The target was the UPF0235 protein AUJ46_00535 from Candidatus Peregrinibacteria.

Target sequence: MSPFRERLARKGSLSFTVRVHPGAKRTAIKGVMADETVKIDIAAAPEDGRANTELMRFLSREFSVPLSHVSIARGQNTRTKVIRLAM

Starting antibody Fv, with the heavy chain (HC) and light chain (LC) each numbered sequentially: VH: EVKLEESGGGLVQPGGSMKLSCATSGFTDDPDLYDWVRQSPEKGLEWVAEIFDKFAKYATYYAESVKGRFTISRDDSKRRVYLQMNTLRAEDTGIYYCTGLLFIEFYIDYWGQGTLVTVSA VL: DVVMTQTPLSLPVSLGNQASISCRSSQSVSNDYGNTYLHWYLQKPGQSPKLLIYKVSNRFSGVPDRFSGSGSGTDFTLKISRVEAEDLGVYFCSQWGSDSYTFGSGTKLEIK

The two are predicted to dock like this:
Amino acid sequence: MSPFRERLARKGSLSFTVRVHPGAKRTAIKGVMADETVKIDIAAAPEDGRANTELMRFLSREFSVPLSHVSIARGQNTRTKVIRLAM
Amino acid sequence: EVKLEESGGGLVQPGGSMKLSCATSGFTDDPDLYDWVRQSPEKGLEWVAEIFDKFAKYATYYAESVKGRFTISRDDSKRRVYLQMNTLRAEDTGIYYCTGLLFIEFYIDYWGQGTLVTVSA
Amino acid sequence: DVVMTQTPLSLPVSLGNQASISCRSSQSVSNDYGNTYLHWYLQKPGQSPKLLIYKVSNRFSGVPDRFSGSGSGTDFTLKISRVEAEDLGVYFCSQWGSDSYTFGSGTKLEIK
């Protein structure tokens, strides 16, 4: 995660790929895959945008950015997403 | 000062190929994404393609109208973005802009001047 | 794809008067987490598009306060309280959602 946080801090913005697993017990980063995909468990059901809402709130807290500066750039309705953050 | 400069447009016959280039400068770091947007009198503004940087695995996305025919790419060492256009059709005619549509969220709005592509028999 | 419908397509106006431009989407632009990626651009003659308003109502840097945006769901409006000569050109709304960007067909603002 350090290269991702460093990029955000230096540039003020970051785009990265996540893979989400909805319906988990806890929302947490599970690791970074070999291809730089960030695996995230989401403690919310996938229905009615609940998983996306939880994901965005989690990333806002995790990266210390306003919630309004978190967006799902790609993959709104899929497990693999491109996320954008701004400070 | 940030600048985006498109080149490579011109006249081409239907079924032909053309490669557009966008030279970028003035960014402190390589941008995390780039887009191609085209404009025609009949269809107005149309998003064409988008490419992200290495942190998003250089992921690419295309408008349905160009999928399979166009390829977006970037070379960060040269600060260039490309659009390879194959199997061109009359409806691909327009001014092609290099930009970053999601830059808005960071108070950034930069568009090139555009390069004209004319697909005509 | 989300279709963006602008009305009117041509808007003649006297300098100093108010102008109002409508943009309607074929489906809701708001996402489930409350963000609405509805933007307005101005393209002056011979120029590239330039951002005026982002996320419905936020003025981009350097945009005069005579420009305002409003709306929700599928119905959005750009207002110019006192049209000046520099405001002439084509106005586009745009949306980002469902993994695509779409633009309205444009509204040409011109002197009556």
């Amino acid at each position: 995660m350090s290269p991702f946080r460093e990029r955000l801090a230096r540039k003020g913005s970051l785009s990265f790929t996540v893979r989400v697993h909805p319906g988990a017990k806890r929302t947490a980063i599970k690791g970074v895959m070999a291809d730089e995909t960030v695996k995230i468990d989401i403690a919310a059901a996938p229905e009615d945008g609940r998983a996306n809402t939880e994901l965005m709130r989690f990333l806002s807290r995790e990266f210390s950015v306003p919630l309004s500066h978190v967006s799902i750039a790609r993959g709104q309705n899929t497990r693999t997403k491109v996320i954008r953050l701004a400070m | 000062e940030v600048k985006l400069e498109e080149s490579g447009g011109g006249l081409v016959q239907p079924g032909g190929s053309m490669k557009l280039s966008c030279a970028t400068s003035g960014f402190t770091d390589d941008p995390d994404l780039y887009d191609w947007v085209r404009q025609s009198p009949e269809k107005g503004l149309e998003w064409v393609a988008e490419i992200f940087d290495k942190f998003a695995k250089y992921a690419t996305y295309y408008a349905e109208s160009v999928k399979g025919r166009f390829t977006i790419s970037r070379d960060d060492s040269k600060r260039r973005v490309y659009l390879q256009m194959n199997t061109l059709r009359a409806e691909d005619t327009g001014i092609y802009y290099c930009t970053g549509l999601l830059f808005i969220e960071f108070y950034i709005d930069y568009w090139g001047q555009g390069t004209l592509v004319t697909v005509s028999a | 794809d989300v279709v963006m419908t602008q009305t009117p397509l041509s808007l003649p106006v006297s300098l100093g008067n108010q102008a109002s431009i409508s943009c309607r989407s074929s489906q809701s632009v708001s996402n489930d987490y409350g963000n609405t990626y509805l933007h307005w651009y101005l393209q002056k003659p011979g120029q590239s598009p330039k951002l005026l308003i982002y996320k419905v109502s936020n003025r981009f840097s350097g945009v005069p306060d005579r420009f305002s945006g409003s709306g929700s769901g599928t119905d959005f409006t750009l207002k110019i309280s006192r049209v000046e000569a520099e405001d002439l050109g084509v106005y586009f709304c745009s949306q980002w959602g469902s993994d695509s960007y779409t633009f309205g067909s444009g509204t040409k603002l011109e002197i009556k």

All structures and effects on binding described here came from computational predictions, not measurements.

The first candidate, HC Asp32→Glu/HC Phe55→Leu/LC Asn35→Asp, was predicted to impair binding severely relative to the starting design, which served as the template. HC Asp32 had formed salt bridges with target Lys11 and Arg84 and a hydrogen bond with Ser15. HC Phe55 had rested against target Pro3, Phe4, Arg7 and Leu14, while LC Asn35 only grazed Ser68 and Val70. The candidate could not be placed reliably on the target, and no single substitution could be blamed.

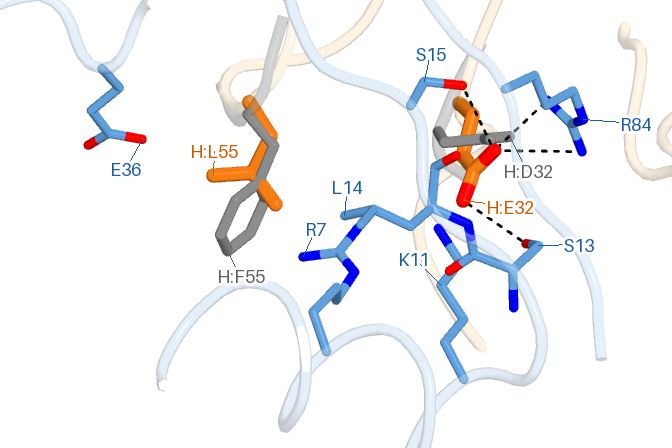
HC Asp32→Glu and HC Phe55→Leu near target Arg7, Lys11, Leu14, Ser15 and Arg84, with old side chains gray, new ones orange and target residues blue. In every panel, a dashed line is a polar contact in that particular model; the text follows the consensus of the predictions, so the two can differ.

LC Asn35→Leu alone left predicted binding essentially unchanged. The leucine in CDR-L1 made firmer contact with target Ser68, and HC Ile104 gained contact with target Ala86. These additions brought no clear benefit, and the template was kept.

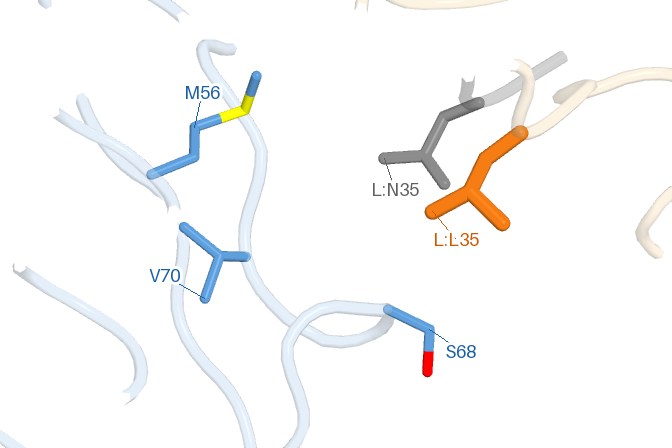
LC Asn35→Leu with target Met56, Ser68 and Val70.

HC Phe55→Tyr/HC Phe106→Glu/LC Ser100→Tyr was predicted to destabilize the complex greatly, and no dependable binding geometry emerged. HC Phe106 in CDR-H3 had lain against target Arg84, Leu85 and Ala86, whereas LC Ser100 had merely brushed Arg74. Trading an aromatic ring for a carboxylate may have cost useful packing, but either new tyrosine could also have contributed.

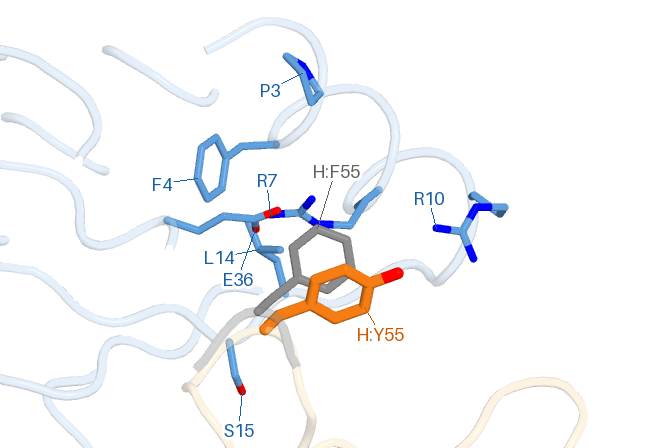
HC Phe55→Tyr with target Pro3, Phe4, Arg7 and Leu14.

With HC Phe52→Trp/LC Asn35→Val, the prediction was for impaired binding. HC Phe52 in CDR-H2 had touched target Ser15, Ala73, Arg74 and Val82. Tryptophan kept all but Arg74, and nearby HC Phe55 lost target Pro3 and Leu14. The LC valine made no lasting contact. The larger ring may have shifted CDR-H2, although its effect was not tested separately.

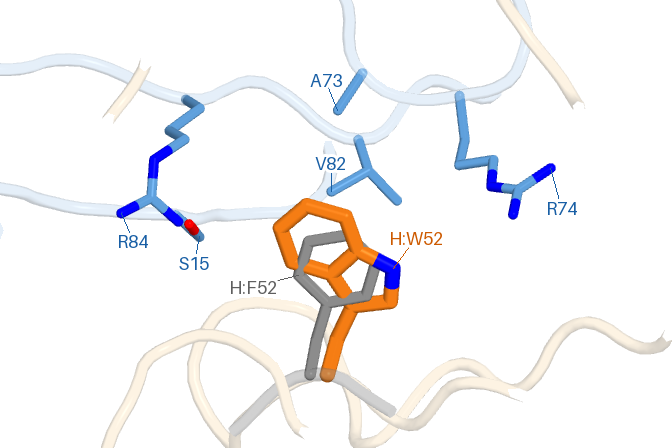
HC Phe52→Trp with target Ser15, Ala73, Arg74 and Val82.

LC Tyr33→Glu was predicted neither to improve nor to impair binding. The CDR-L1 tyrosine had leaned on target Thr53 and Met56, and glutamate retained only Met56. In CDR-L3, LC Ser98 gained contact with target Gln76 while LC Asp99 lost its packing against Arg74. The aromatic ring appeared dispensable, but the template did not change.

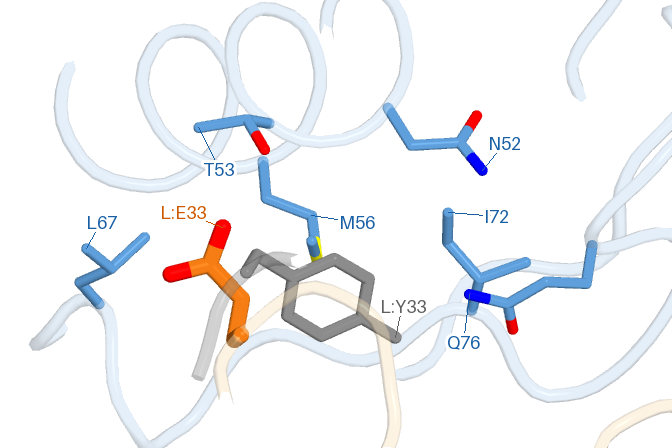
LC Tyr33→Glu with target Thr53, Met56 and Leu67.

HC Pro31→Gly was predicted to destabilize the complex. Proline had only skimmed target Arg7 and Lys11, and glycine actually added a backbone hydrogen bond to Arg7, so the contacts did not explain the result. Proline restricts backbone motion and may have held CDR-H1 in a useful shape.

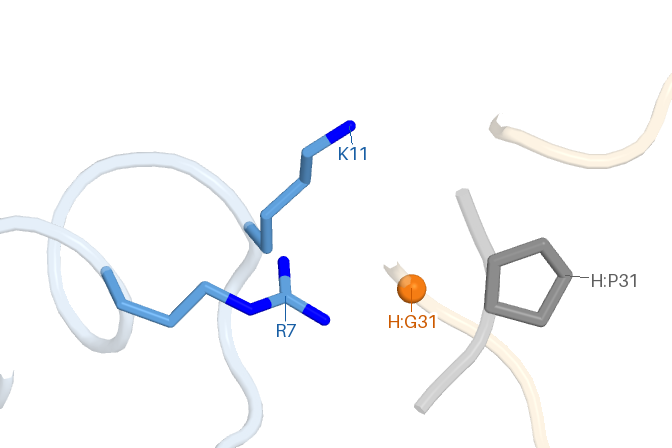
HC Pro31→Gly with target Arg7 and Lys11.

The candidate HC Leu33→Arg/HC Leu102→Val/HC Glu105→Lys was predicted to impair binding. All three original residues had contacted target Arg84: the leucines through packing and the glutamate through a salt bridge. The new arginine scarcely reached it, while the valine and lysine had no steady partners, so HC Leu102's contact with target Ala73 and HC Glu105's hydrogen bond to Ser71 also disappeared.

CDR-L3 rearranged, with LC Ser98 gaining hydrogen bonds to target Ile72 and Gln76, and LC Asp99 exchanging a backbone hydrogen bond to Arg74 for a salt bridge. This did not compensate. Adding positive charge near target Arg84 was a plausible cause, though not an isolated one.

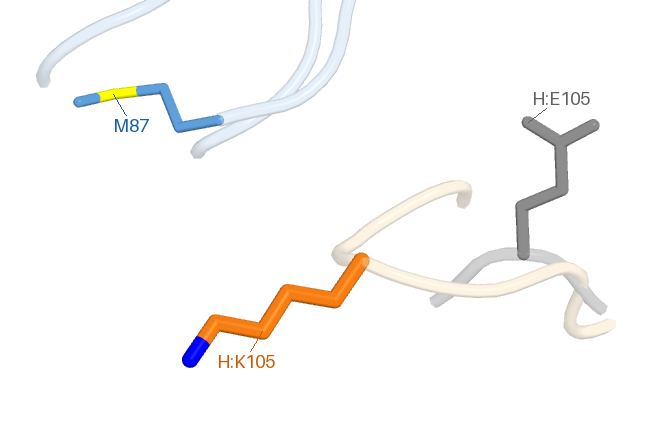
HC Glu105→Lys near target Met87, with the old binder laid onto the new pose.

For HC Asp32→Glu/HC Phe55→Ile, a large loss of binding was predicted, again without a trustworthy pose. As in the first candidate, the acid beside target Lys11 and Arg84 was lengthened and the ring beside target Phe4 and Leu14 was removed. The loss recurred with the LC untouched, which implicated the HC pair without distinguishing between them.

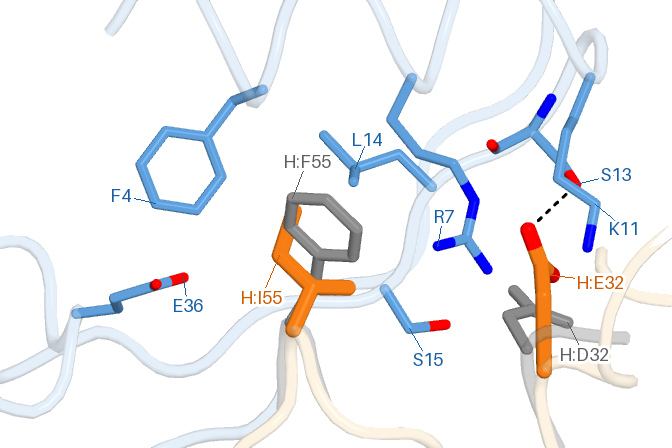
HC Phe55→Ile and HC Asp32→Glu with target Phe4, Arg7, Lys11, Leu14 and Ser15.

HC Leu33→Glu was predicted to improve binding greatly. Leucine in CDR-H1 had simply rested against target Arg84, whereas glutamate formed a salt bridge with it, and neighboring HC Asp32 gave up its own bridge to that arginine. Elsewhere, HC Ile104 gained contact with target Ala86, LC Asn35 settled against Ser68, and LC Ser98 hydrogen-bonded to the Ile72 backbone.

Because this substitution was made alone, the gain belonged to it. Glutamate probably offered Arg84 a better-placed countercharge, a reading that also fit the poor showing of the candidate with arginine here. This design became the template.

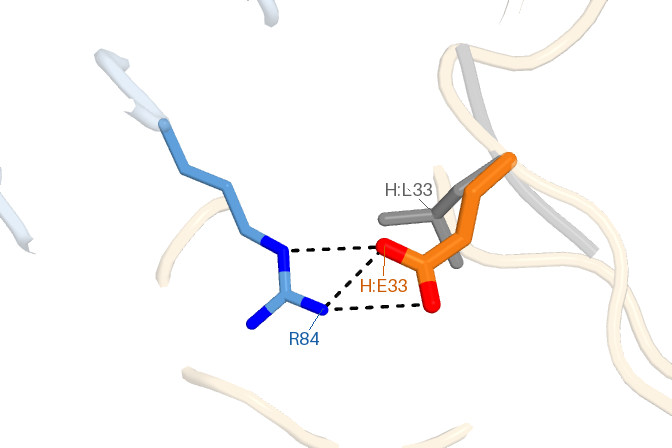
HC Leu33→Glu with target Arg84.

On that background, HC Pro31→Trp/HC Ala59→Tyr was predicted to destabilize the complex. The tyrosine reached target Thr17 and Val82, where alanine had hardly met Val82, and the tryptophan only grazed Arg7 and Lys11. Meanwhile, HC Asp32 lost packing with target Leu14 and Ser15, and HC Phe52 lost Ser15. The added bulk or the missing proline may have unsettled these neighbors, and the template was retained.

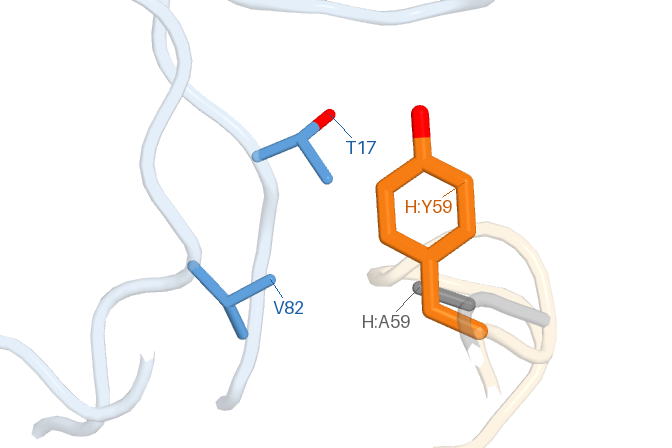
HC Ala59→Tyr with target Thr17 and Val82.

HC Glu105→Gln/LC Tyr33→Asn was predicted to stabilize the complex. In the template, HC Glu105 had hydrogen-bonded to target His69, while glutamine found no regular partner. LC Tyr33 had contacted target Thr53, Met56 and Leu67 and hydrogen-bonded to the Thr53 backbone. Asparagine instead sat against Ser68 and hydrogen-bonded to the backbone of Ser68 and Val70. HC Asp32 lost packing with target Ser15, as did LC Asn35 with Ser68.

A short amide can both donate and accept hydrogen bonds, which suits exposed backbone, but removing the HC charge might also have helped. Both substitutions entered the template.

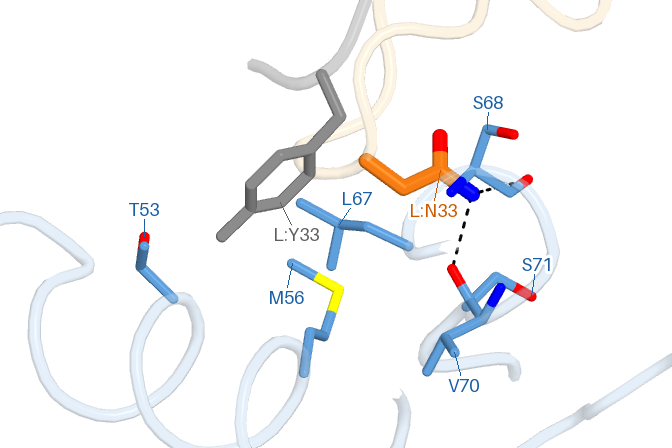
LC Tyr33→Asn with target Thr53, Met56, Leu67, Ser68 and Val70.

HC Pro31→Tyr/HC Phe52→Gln was predicted to impair binding drastically, leaving the pose unresolved. It removed the CDR-H1 proline and put a flexible polar side chain where a ring had met target Ser15, Ala73, Arg74 and Val82. Loss of loop rigidity, of packing, or of both could have been responsible.

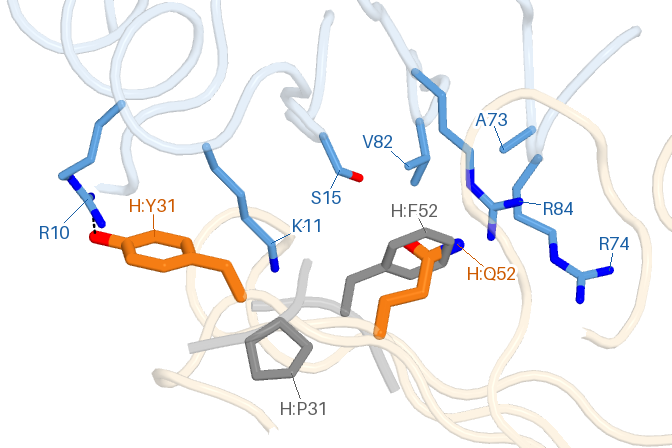
HC Phe52→Gln and HC Pro31→Tyr with target Lys11, Ser15, Ala73, Arg74 and Val82.

Marked destabilization was predicted for HC Ala56→Tyr/LC Asp32→Val, which yielded no credible complex. HC Ala56 had fitted against the target strand at Ser15 and Phe16, and LC Asp32 had touched Met56. Tyrosine may have been too large for an alanine's place, although the valine's share was unknown.

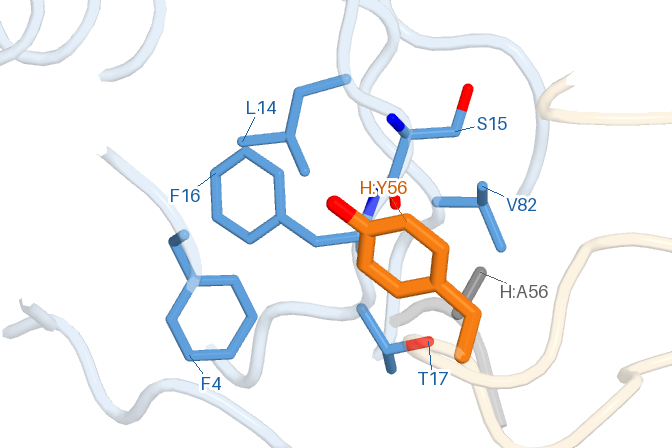
HC Ala56→Tyr with target Ser15, Phe16 and Thr17, the variant laid onto the earlier design's pose.

HC Phe52→Leu/HC Phe55→Val/LC Asp99→Val was predicted to impair binding sharply, and its placement was uncertain. Both CDR-H2 rings gave way to smaller aliphatic groups. LC Asp99 had lain against target Arg74 and hydrogen-bonded along the stretch from Ala73 to Gln76. Valine could in principle keep backbone hydrogen bonds but could make none with its side chain. With several anchors altered together, their individual importance remained open.

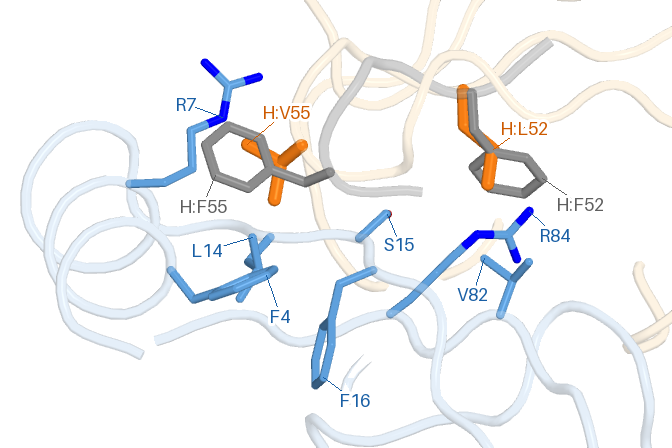
HC Phe55→Val and HC Phe52→Leu with target Phe4, Leu14, Ser15 and Val82, the variant laid onto the earlier design's pose.

HC Lys57→Ser had no appreciable predicted effect on binding. The CDR-H2 lysine had formed a salt bridge with target Asp35, hydrogen-bonded to Thr37 and touched Thr17. Serine replaced all this with a hydrogen bond to the Asp35 backbone. The bridge may have been worth little once the costs of desolvating and ordering a lysine were paid. The template stayed as it was.

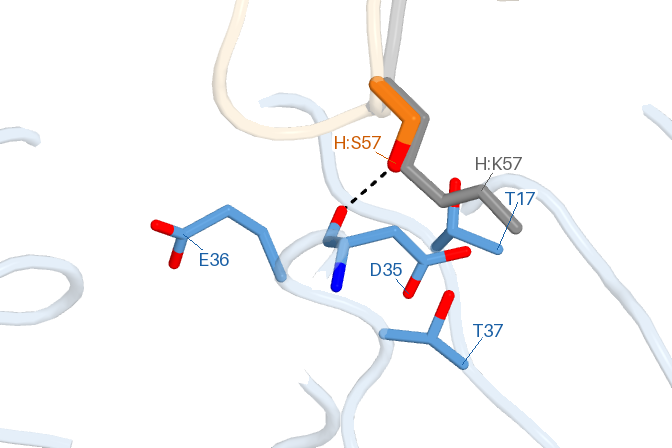
HC Lys57→Ser with target Thr17, Asp35 and Thr37.

Predicted stability was also about the same with LC Ser100→Thr. Neither residue engaged the target consistently, so the extra methyl group in CDR-L3 apparently had little to act on, and it was not adopted.

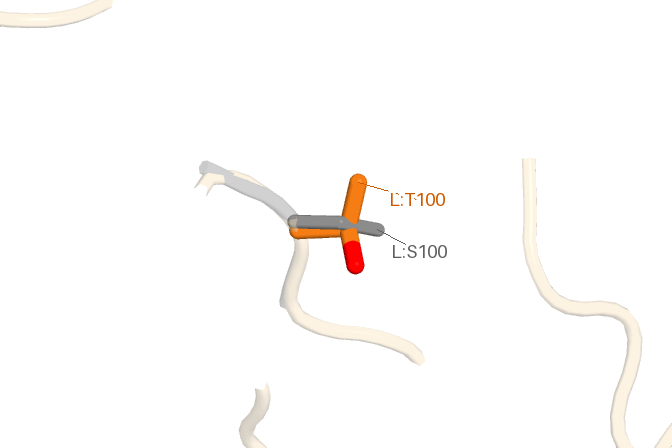
LC Ser100→Thr, with no target residue close enough to be drawn.

HC Asp30→Glu/HC Phe55→Tyr was predicted to leave binding much as it was, and was not carried forward. HC residue 30 hydrogen-bonded to target Arg7 and Lys11 through its backbone, which the longer side chain preserved. Tyrosine kept target Phe4, Arg7 and Leu14 but lost Pro3. Its tolerance here suggested that the earlier loss involving HC Tyr55 owed more to the accompanying substitutions, though the template had since changed.

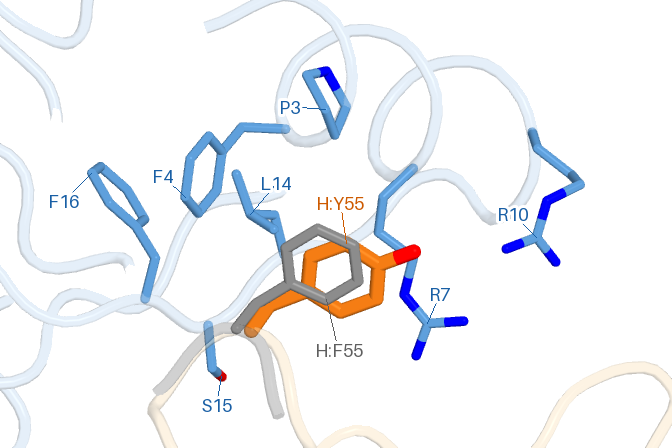
HC Phe55→Tyr with target Pro3, Phe4, Arg7 and Leu14.

HC Lys57→Ser/HC Leu102→His/LC Asn31→Ala was predicted to improve binding. Serine again hydrogen-bonded to the target Asp35 backbone. HC residue 102 had no persistent contact before or after, and the LC alanine gave up a faint contact with target Ser71. HC Phe103, however, gained packing against target Ala86.

Since the serine alone had been neutral on this template, the gain probably required at least one of the other substitutions. Direct contacts did not account for it, though a subtle reshaping of CDR-H3 was possible. All three were kept.

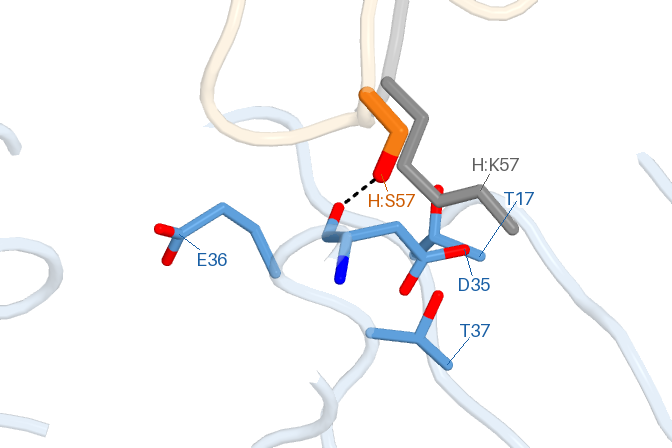
HC Lys57→Ser with target Thr17, Asp35 and Thr37.

That candidate was the best overall and was predicted to bind far better than the starting design, with a confidently modelled interface. It carried HC Leu33→Glu/HC Lys57→Ser/HC Leu102→His/HC Glu105→Gln/LC Asn31→Ala/LC Tyr33→Asn.

Final sequences: VH: EVKLEESGGGLVQPGGSMKLSCATSGFTDDPDEYDWVRQSPEKGLEWVAEIFDKFASYATYYAESVKGRFTISRDDSKRRVYLQMNTLRAEDTGIYYCTGLHFIQFYIDYWGQGTLVTVSA VL: DVVMTQTPLSLPVSLGNQASISCRSSQSVSADNGNTYLHWYLQKPGQSPKLLIYKVSNRFSGVPDRFSGSGSGTDFTLKISRVEAEDLGVYFCSQWGSDSYTFGSGTKLEIK

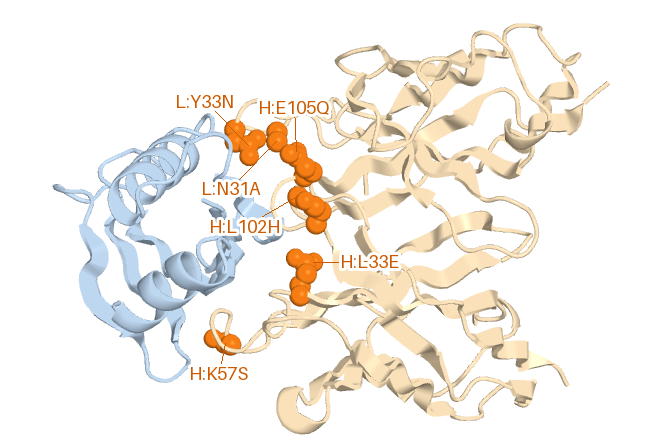
The whole final complex, with the target pale blue, the binder pale orange and side chains that differ from the start shown as orange spheres.

Above all, the predictions favored acidic side chains facing the target's arginines. The clearest case was HC Glu33 opposite target Arg84. In the final model, HC Glu50 also bridged target Arg74 and Arg84, HC Asp32 and HC Asp53 paired with Arg7, and HC Asp29 paired with Arg10.

They also favored aromatic packing: HC Phe52 against target Ser15 and Val82, phenylalanine or tyrosine at HC 55 against Phe4, Arg7 and Leu14, and HC Phe106 against Ser71 and Arg84. HC Tyr61 covered target Arg74 and Val82, while HC Phe103 and HC Ile104 met Ala86. The target backbone from Ser68 to Gln76 was served by short polar residues, namely LC Asn33, Asn35, Ser98 and Asp99, although leucine had been tolerated at LC 35.

The predictions argued against replacing HC Pro31, most directly with glycine. On the weaker evidence of combined substitutions, they also disfavored positive charge near target Arg84, lengthening HC Asp32, enlarging HC Ala56, replacing HC Phe52, and removing the ring at HC 55 or 106. Added contacts alone were a poor guide, and the largest predicted gain came from giving a target arginine a well-placed carboxylate.